Designing a minibinder against a bacterial nucleotidyl transferase domain protein

The target was a bacterial polymerase nucleotidyl transferase domain-containing protein.

Target sequence: MKPLKKWENMPSCTEDFLRKIKFSISNLVPNSDIILHGSRVRNEAHEHSDWDLVILVDGPVDKTTTLNIKDCLYDLELENNEIISSIVRTKQEWKSPKYLSLPFRIAVENEGIVL

Starting binder sequence: SKEIRKMLEKIAKELAKKIKEKLKKGKGVSKYELTDRLVKQYKDKFSEEDLKMLYFLVAQEVRKLLSQ

In silico complex, binder last:
């Protein structure tokens, strides 16, 4: 994974949108990690492609936390005319030996952009 | 297709009115959850990609109705 500021092939209008996501989610859930992955990072996206996010949090992932995050992203989608697809996981689960071997986890590690 | 998109737009306007009515009752329900729930009623009618578009269109219509 690499940080957002080191993403050299980033489309010019993308940075502002991603920084809005970082700001809003970090205020809502302090100490969260946000990783962009998928077609937008691979420069394979079309105009209507979604923005694929992995959101990693310290505490347990319960219904209230998930809905607060999803409502925050809902508003960002509308303000920016974009589609966001997100999953929310704990940092502990994401870093566990079991997860480190999963194909999805490996793909995100290889291509992911940390916001 | 353009035909599917127009169909989704019509459905989105209908669902957004229902969401506005539920939000007016002041129950503090999540806009995401209401939208997700109503869109999923169409899971057997549309592809997963079209359901994502329907979700987005509903959210747009809700914002329009709430800004009036």
């Amino acid at each position: 994974m690499k940080p957002l500021k080191k993403w050299e092939n980033m489309p010019s209008c993308t940075e502002d949108f991603l920084r809005k996501i970082k700001f809003s989610i970090s205020n809502l859930v302090p100490n969260s990690d946000i990783i962009l992955h998928g077609s937008r990072v691979r420069n394979e996206a079309h105009e209507h492609s979604d923005w694929d996010l992995v959101i990693l949090v310290d505490g347990p992932v319960d219904k209230t936390t998930t809905l607060n995050i999803k409502d925050c992203l809902y508003d960002l989608e509308l303000e920016n005319n974009e589609i966001i697809s997100s999953i929310v996981r704990t940092k502990q689960e994401w870093k566990s030996p079991k997860y480190l071997s999963l194909p999805f986890r490996i793909a995100v590690e290889n291509e992911g952009i940390v916001l | 297709s353009k035909e599917i998109r127009k169909m989704l737009e019509k459905i989105a306007k209908e669902l957004a009115k229902k969401i506005k009515e539920k939000l007016k009752k002041g129950k503090g329900v999540s806009k995401y959850e209401l939208t997700d729930r109503l869109v999923k009623q169409y899971k057997d009618k549309f592809s997963e990609e079209d359901l994502k578009m329907l979700y987005f269109l509903v959210a747009q219509e809700v914002r329009k109705l709430l800004s009036q």

All structures and binding outcomes described here were predicted by computation, and none was measured in an assay.

Round 1 made the replacements Y55D and F56L in helix 3 of the starting design, the first reference. By the model's reckoning, the variant was a far weaker binder. Binder Tyr55 had rested against target Tyr74, and binder Phe56 against target Asn81 and Ile83. The variant could not be placed reliably on the target, and this round alone could not say which lost ring mattered.

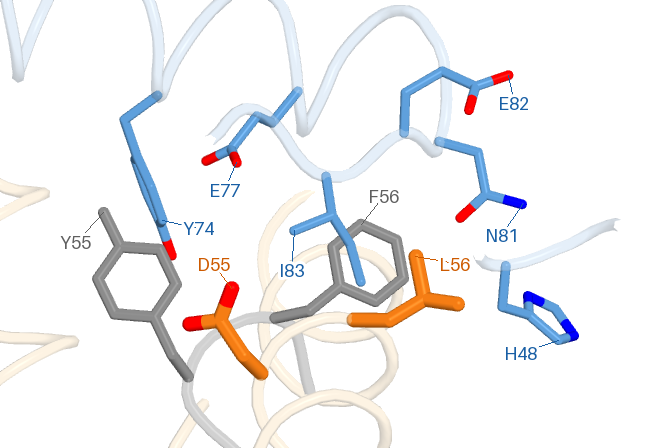
Y55D and F56L near target Tyr74, Asn81 and Ile83, with old side chains gray, new ones orange and target residues blue. The close-ups each come from a single predicted structure, whose polar contacts are dashed; some don't hold up in repeat predictions, and the text doesn't count them.

Round 2 tried Q60K and R63K in helix 3, and the pair was expected to improve binding. Binder position 60 exchanged a hydrogen bond to target Asn81 for contact with target Leu78, which binder position 63 continued to touch. Lysine's methylene chain can lie against a leucine while its charge stays in water. Binder Ser30 also gained contact with target Leu67, and binder Tyr55 a hydrogen bond to target Glu77. This variant became the reference.

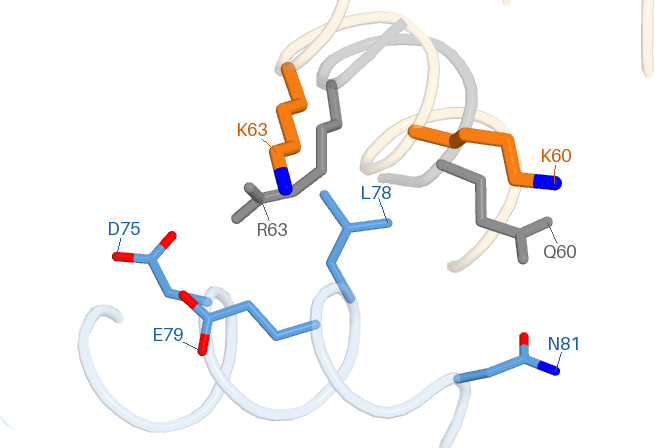
Q60K and R63K near target Leu78 and Asn81.

Round 3 introduced K31R and Y32W in helix 2, and predicted affinity stayed about level. Arg31 kept the salt bridge to target Asp75 but lost contact with target Tyr74, while Trp32 covered the same patch as the tyrosine, target Leu67, Lys70, Asp71 and Tyr74. Helix 3 gained some contacts and lost others, which may have balanced out. Neither replacement was kept.

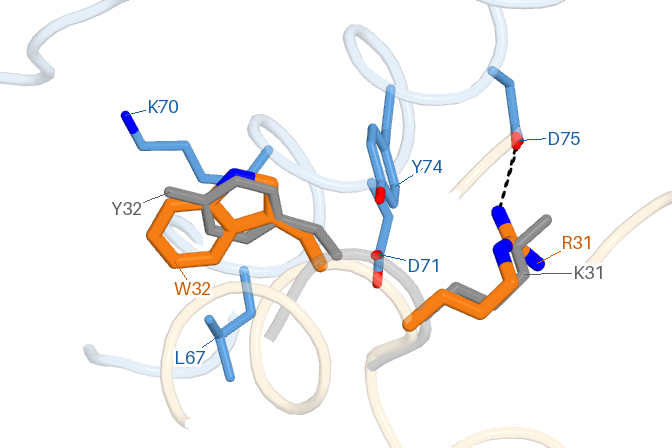
K31R and Y32W near target Leu67, Asp71, Tyr74 and Asp75.

In round 4, with K52F in helix 3, modelled engagement of the target waned sharply. Binder Lys52 had formed a salt bridge with target Asp50, and the variant had no dependable bound structure. A phenyl ring cannot pair with a carboxylate, so the missing charge was a plausible cause. Lys52 stayed.

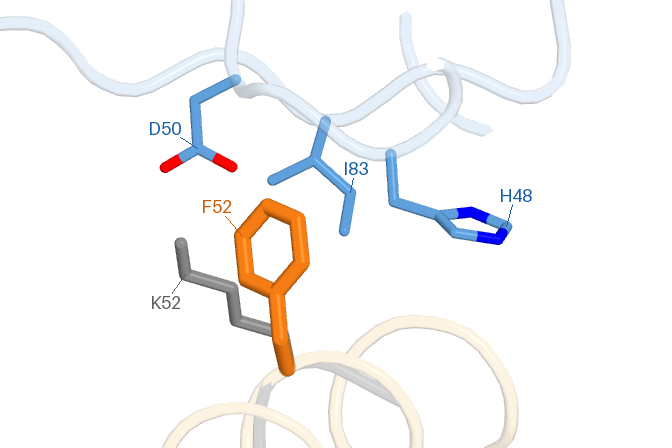
K52F, laid onto the reference pose, near target His48, Asp50 and Ile83.

Round 5 tested Y55F, which lost to the reference on predicted affinity. The ring still lay against target Tyr74, but the hydrogen bond to target Glu77 was gone. Since the two side chains differ only by a hydroxyl, that bond probably contributed to binding, and the tyrosine was retained.

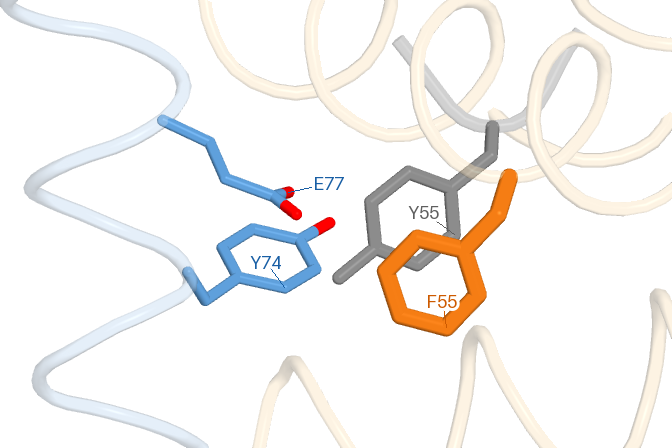
Y55F near target Tyr74 and Glu77.

Round 6 placed S30R in the loop before helix 2, and the model judged the variant a much weaker binder. Binder Ser30 had touched target Leu67 and hydrogen-bonded to target Asp71. Arginine might seem a natural partner for aspartate, yet no convincing complex emerged. Perhaps it was too long for a site that serine fitted closely. The replacement was dropped.

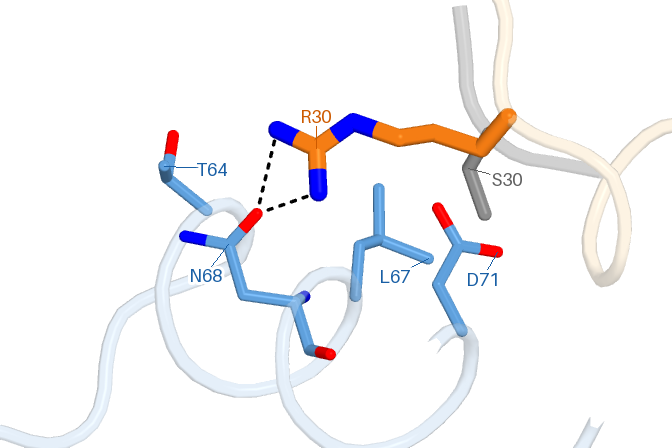
S30R near target Leu67, Asn68 and Asp71.

Round 7 combined Y55V and V58I in helix 3, which were expected to weaken binding greatly. Binder Tyr55 had engaged target Tyr74 and Glu77, whereas binder Val58 only grazed target Tyr74. The variant's placement was too uncertain to reveal new contacts. Losing the ring and hydroxyl seemed the likelier cause, but the replacements were not separated, and both were discarded.

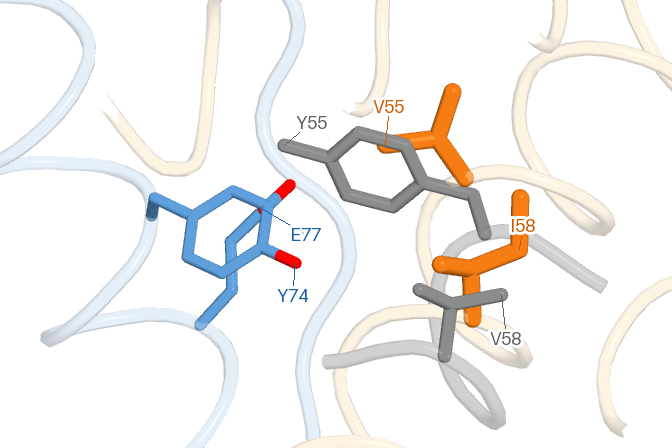
Y55V and V58I near target Tyr74 and Glu77.

In round 8, with K31N and Y32G, predicted affinity fell steeply. Binder Lys31 had paired with target Asp75, and binder Tyr32 had spread across the target helix from Leu67 to Tyr74. No trustworthy pose remained. Asparagine lacks the charge, while glycine removes the ring and tends to destabilize helices, and any of these effects could have contributed. The reference stood.

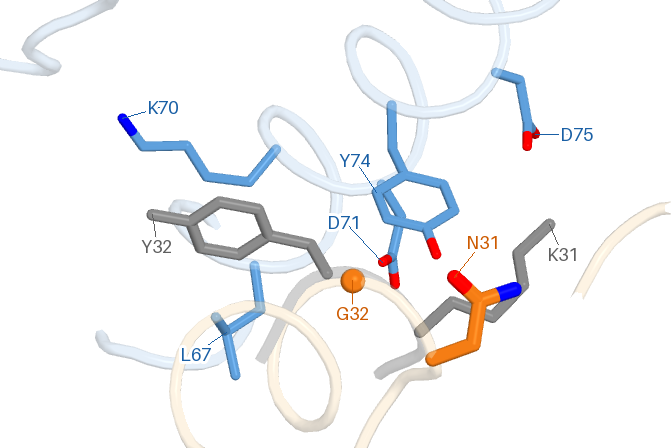
K31N and Y32G, laid onto the reference pose, near target Leu67, Asp71, Tyr74 and Asp75.

Round 9 paired K52E with Y55V, and the variant trailed the reference in predicted affinity. The binder adopted a different pose, in which Glu52 formed salt bridges with target Lys70 and Arg89 and Val55 merely brushed target Leu67. Their former links to target Asp50, Tyr74 and Glu77 were gone, and the new charge pairs apparently did not compensate. Neither replacement went forward.

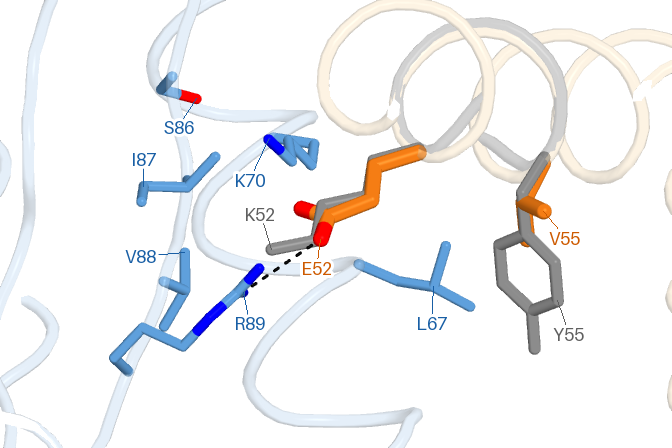
K52E and Y55V near target Leu67, Lys70 and Arg89, with the old binder laid onto the new pose.

Round 10 restored the binder's original arginine with K63R, giving what the model rated a weaker binder. Arg63 still touched target Leu78 and even added a hydrogen bond to its backbone, so the contacts did not explain the loss. The result suggested that binder Lys63, which stayed, had contributed to the gain in round 2.

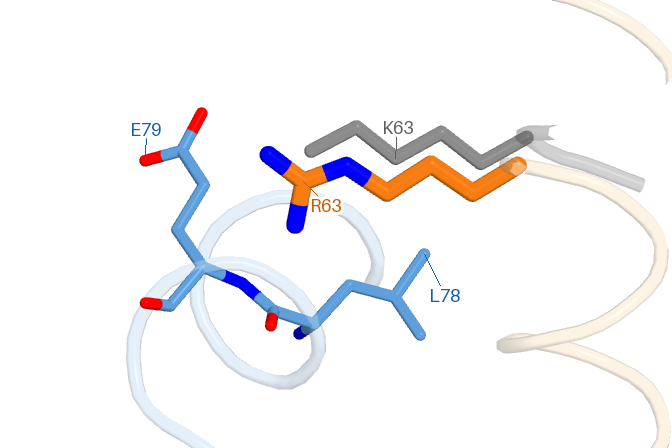
Binder K63R near target Leu78 and Glu79.

Round 11 took K31R alone, which was expected to leave binding much as it was. Arginine preserved the backbone hydrogen bond with target Asp71, the contact with target Tyr74 and the salt bridge with target Asp75. Either long, positive side chain seemed to serve, and the reference kept its lysine.

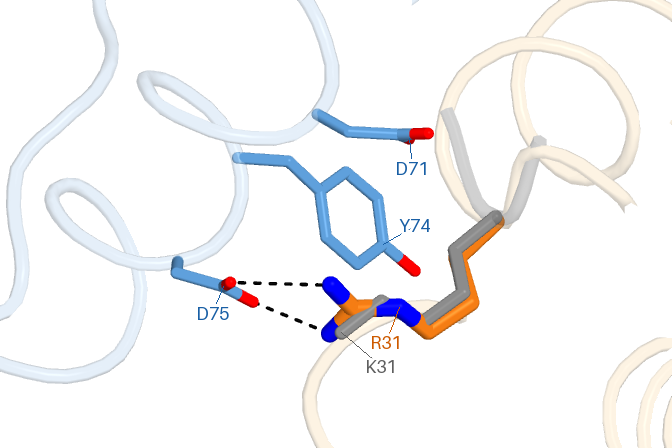
K31R near target Asp71, Tyr74 and Asp75.

In round 12, with A59K in helix 3, computed affinity stayed roughly level. Binder Ala59 had touched target Tyr74, and lysine also reached target Leu78 and formed a salt bridge with target Glu77. Elsewhere, some contacts appeared while binder Ser30 left target Leu67. Surface salt bridges often add little because water already satisfies both charges, which may have applied here. Ala59 remained.

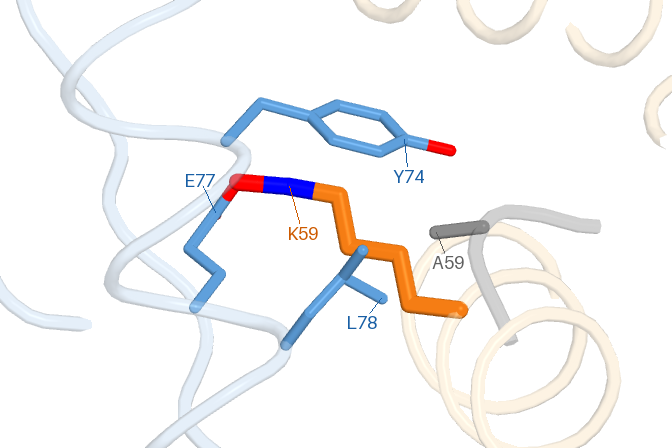
A59K near target Tyr74, Glu77 and Leu78.

Round 13 tested F56L alone, and modelled engagement of the target intensified greatly. In the reference, binder Phe56 had touched target Leu78 and Asn81, whereas leucine settled against target Glu77, Asn81 and Ile83. Binder Lys52 and Tyr55 now reached target Ile83 too, and Tyr55 also pressed against target Glu77. The smaller side chain may have let helix 3 sit more snugly. This pointed to Y55D as the liability in round 1, although the background differed. The variant became the reference.

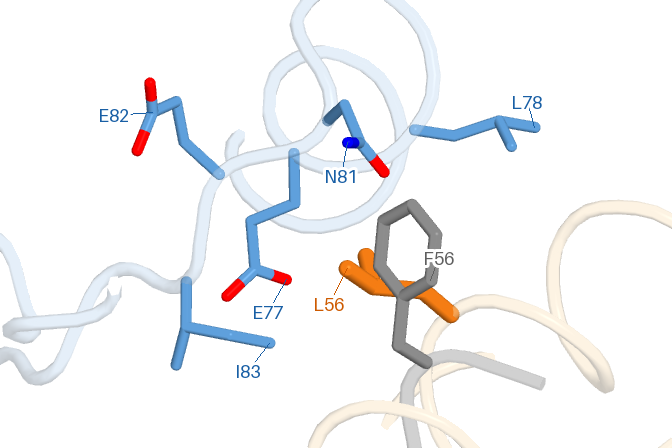
F56L near target Glu77, Leu78, Asn81 and Ile83.

Round 14 combined G26N and Y32W, and against the new reference the variant lost on predicted affinity. Binder position 26, in a loop, had no lasting target contact before or after. Trp32 kept its backbone hydrogen bond with target Asp71 but no longer packed against that residue, and binder Glu49 gained contact with target His48. The pair was set aside.

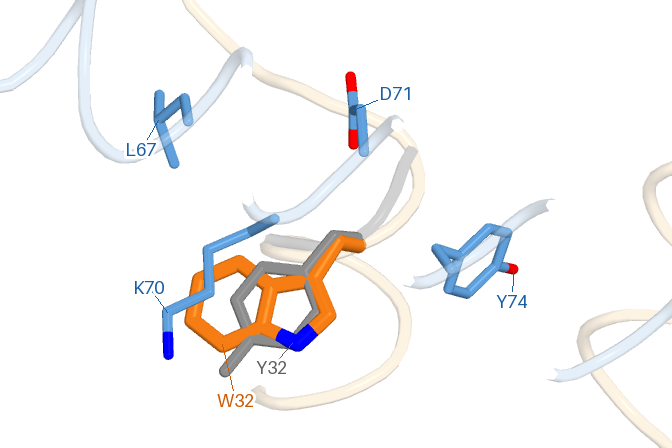
Y32W near target Leu67, Lys70, Asp71 and Tyr74.

Round 15 isolated Y32W, and by the model's estimate it bound about as well as the reference, which was retained. The contacts changed just as in round 14, so G26N was the likely source of that earlier loss. Glycine may have suited the shape of the binder's loop, an effect that target contacts would not show.

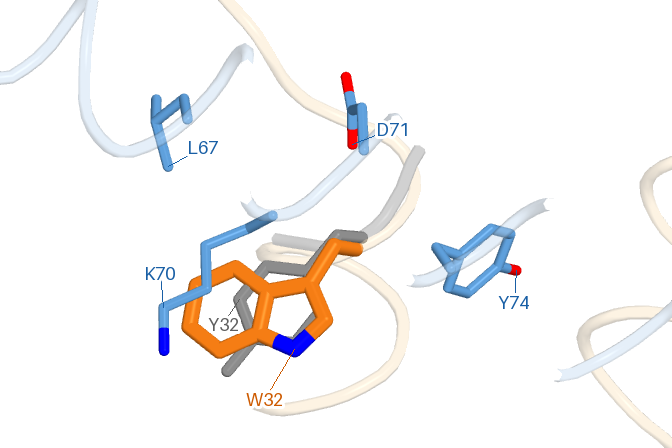
Y32W alone beside target Leu67, Lys70, Asp71 and Tyr74.

Round 16 made E49D in helix 3, which was expected to leave binding about the same. Binder Glu49 had only skimmed target His46 and His48, while the shorter aspartate lay against His48. The charge was conserved, and this peripheral contact seemed to matter little. The replacement was not adopted.

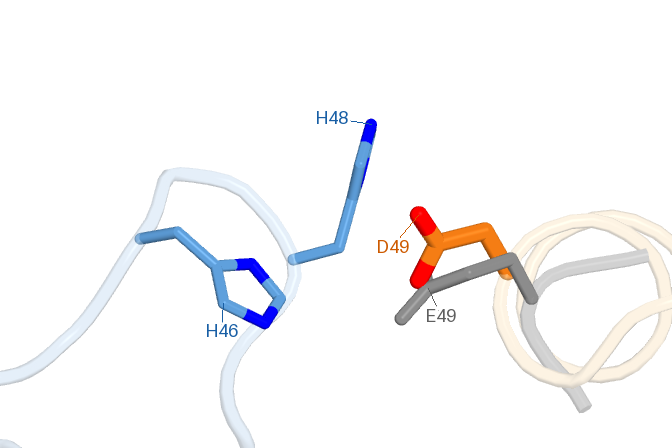
E49D near target His46 and His48.

In round 17, with K10E in helix 1, predicted affinity again held about level. Neither side chain made a persistent contact with the target, which probably explained why a charge reversal was tolerated. The reference was unchanged.

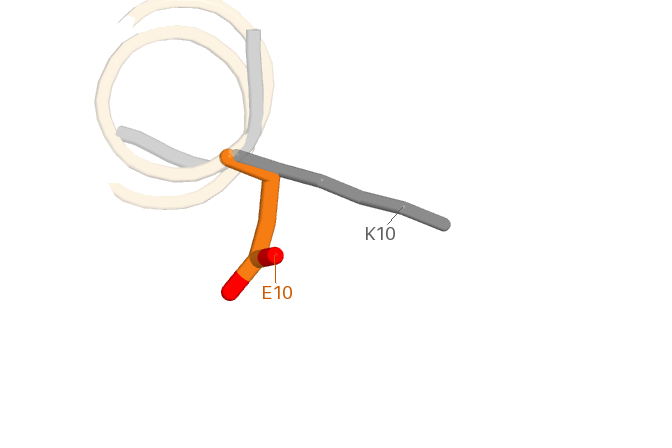
K10E, with no target residue close enough to be drawn.

The best design was the one from round 13. It carried F56L, Q60K and R63K and was predicted to bind far better than the start, with a confidently modelled interface.

Final binder sequence: SKEIRKMLEKIAKELAKKIKEKLKKGKGVSKYELTDRLVKQYKDKFSEEDLKMLYLLVAKEVKKLLSQ

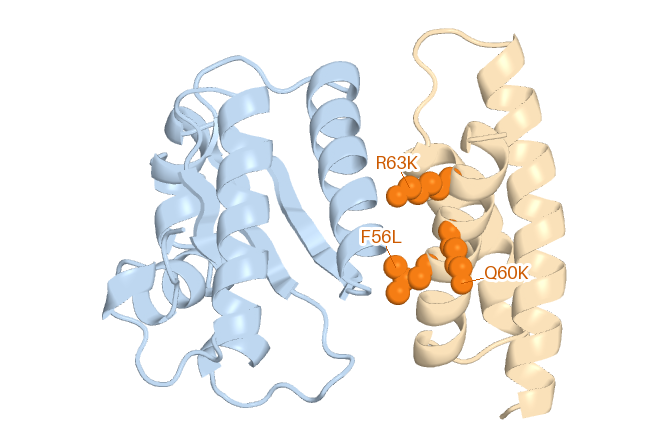
The final complex, with the target pale blue, the binder pale orange and side chains that differ from the start as orange spheres.

The predictions favored a binder that covered the target helix around Tyr74 with two helices of its own. In and just before helix 2, they favored a small hydrogen-bonding serine at position 30 for target Asp71, lysine or arginine at 31 for target Asp75, and tyrosine or tryptophan at 32 over target Leu67, Lys70 and Tyr74. Binder Glu33 paired with target Lys63 and binder Thr35 hydrogen-bonded to target Tyr74, though neither was varied.

In helix 3, they favored lysine at 52 for target Asp50, tyrosine with its hydroxyl at 55 for target Tyr74 and Glu77, leucine over phenylalanine at 56 beside target Ile83, and lysine over arginine at 63 against target Leu78. Position 59 accepted alanine or lysine. The predictions argued against arginine at 30, losing the positive charge at 52, trimming Tyr55, stripping positions 31 and 32 together and, probably, replacing the binder's Gly26 with asparagine. An extra salt bridge or hydrogen bond did not by itself bring better predicted binding.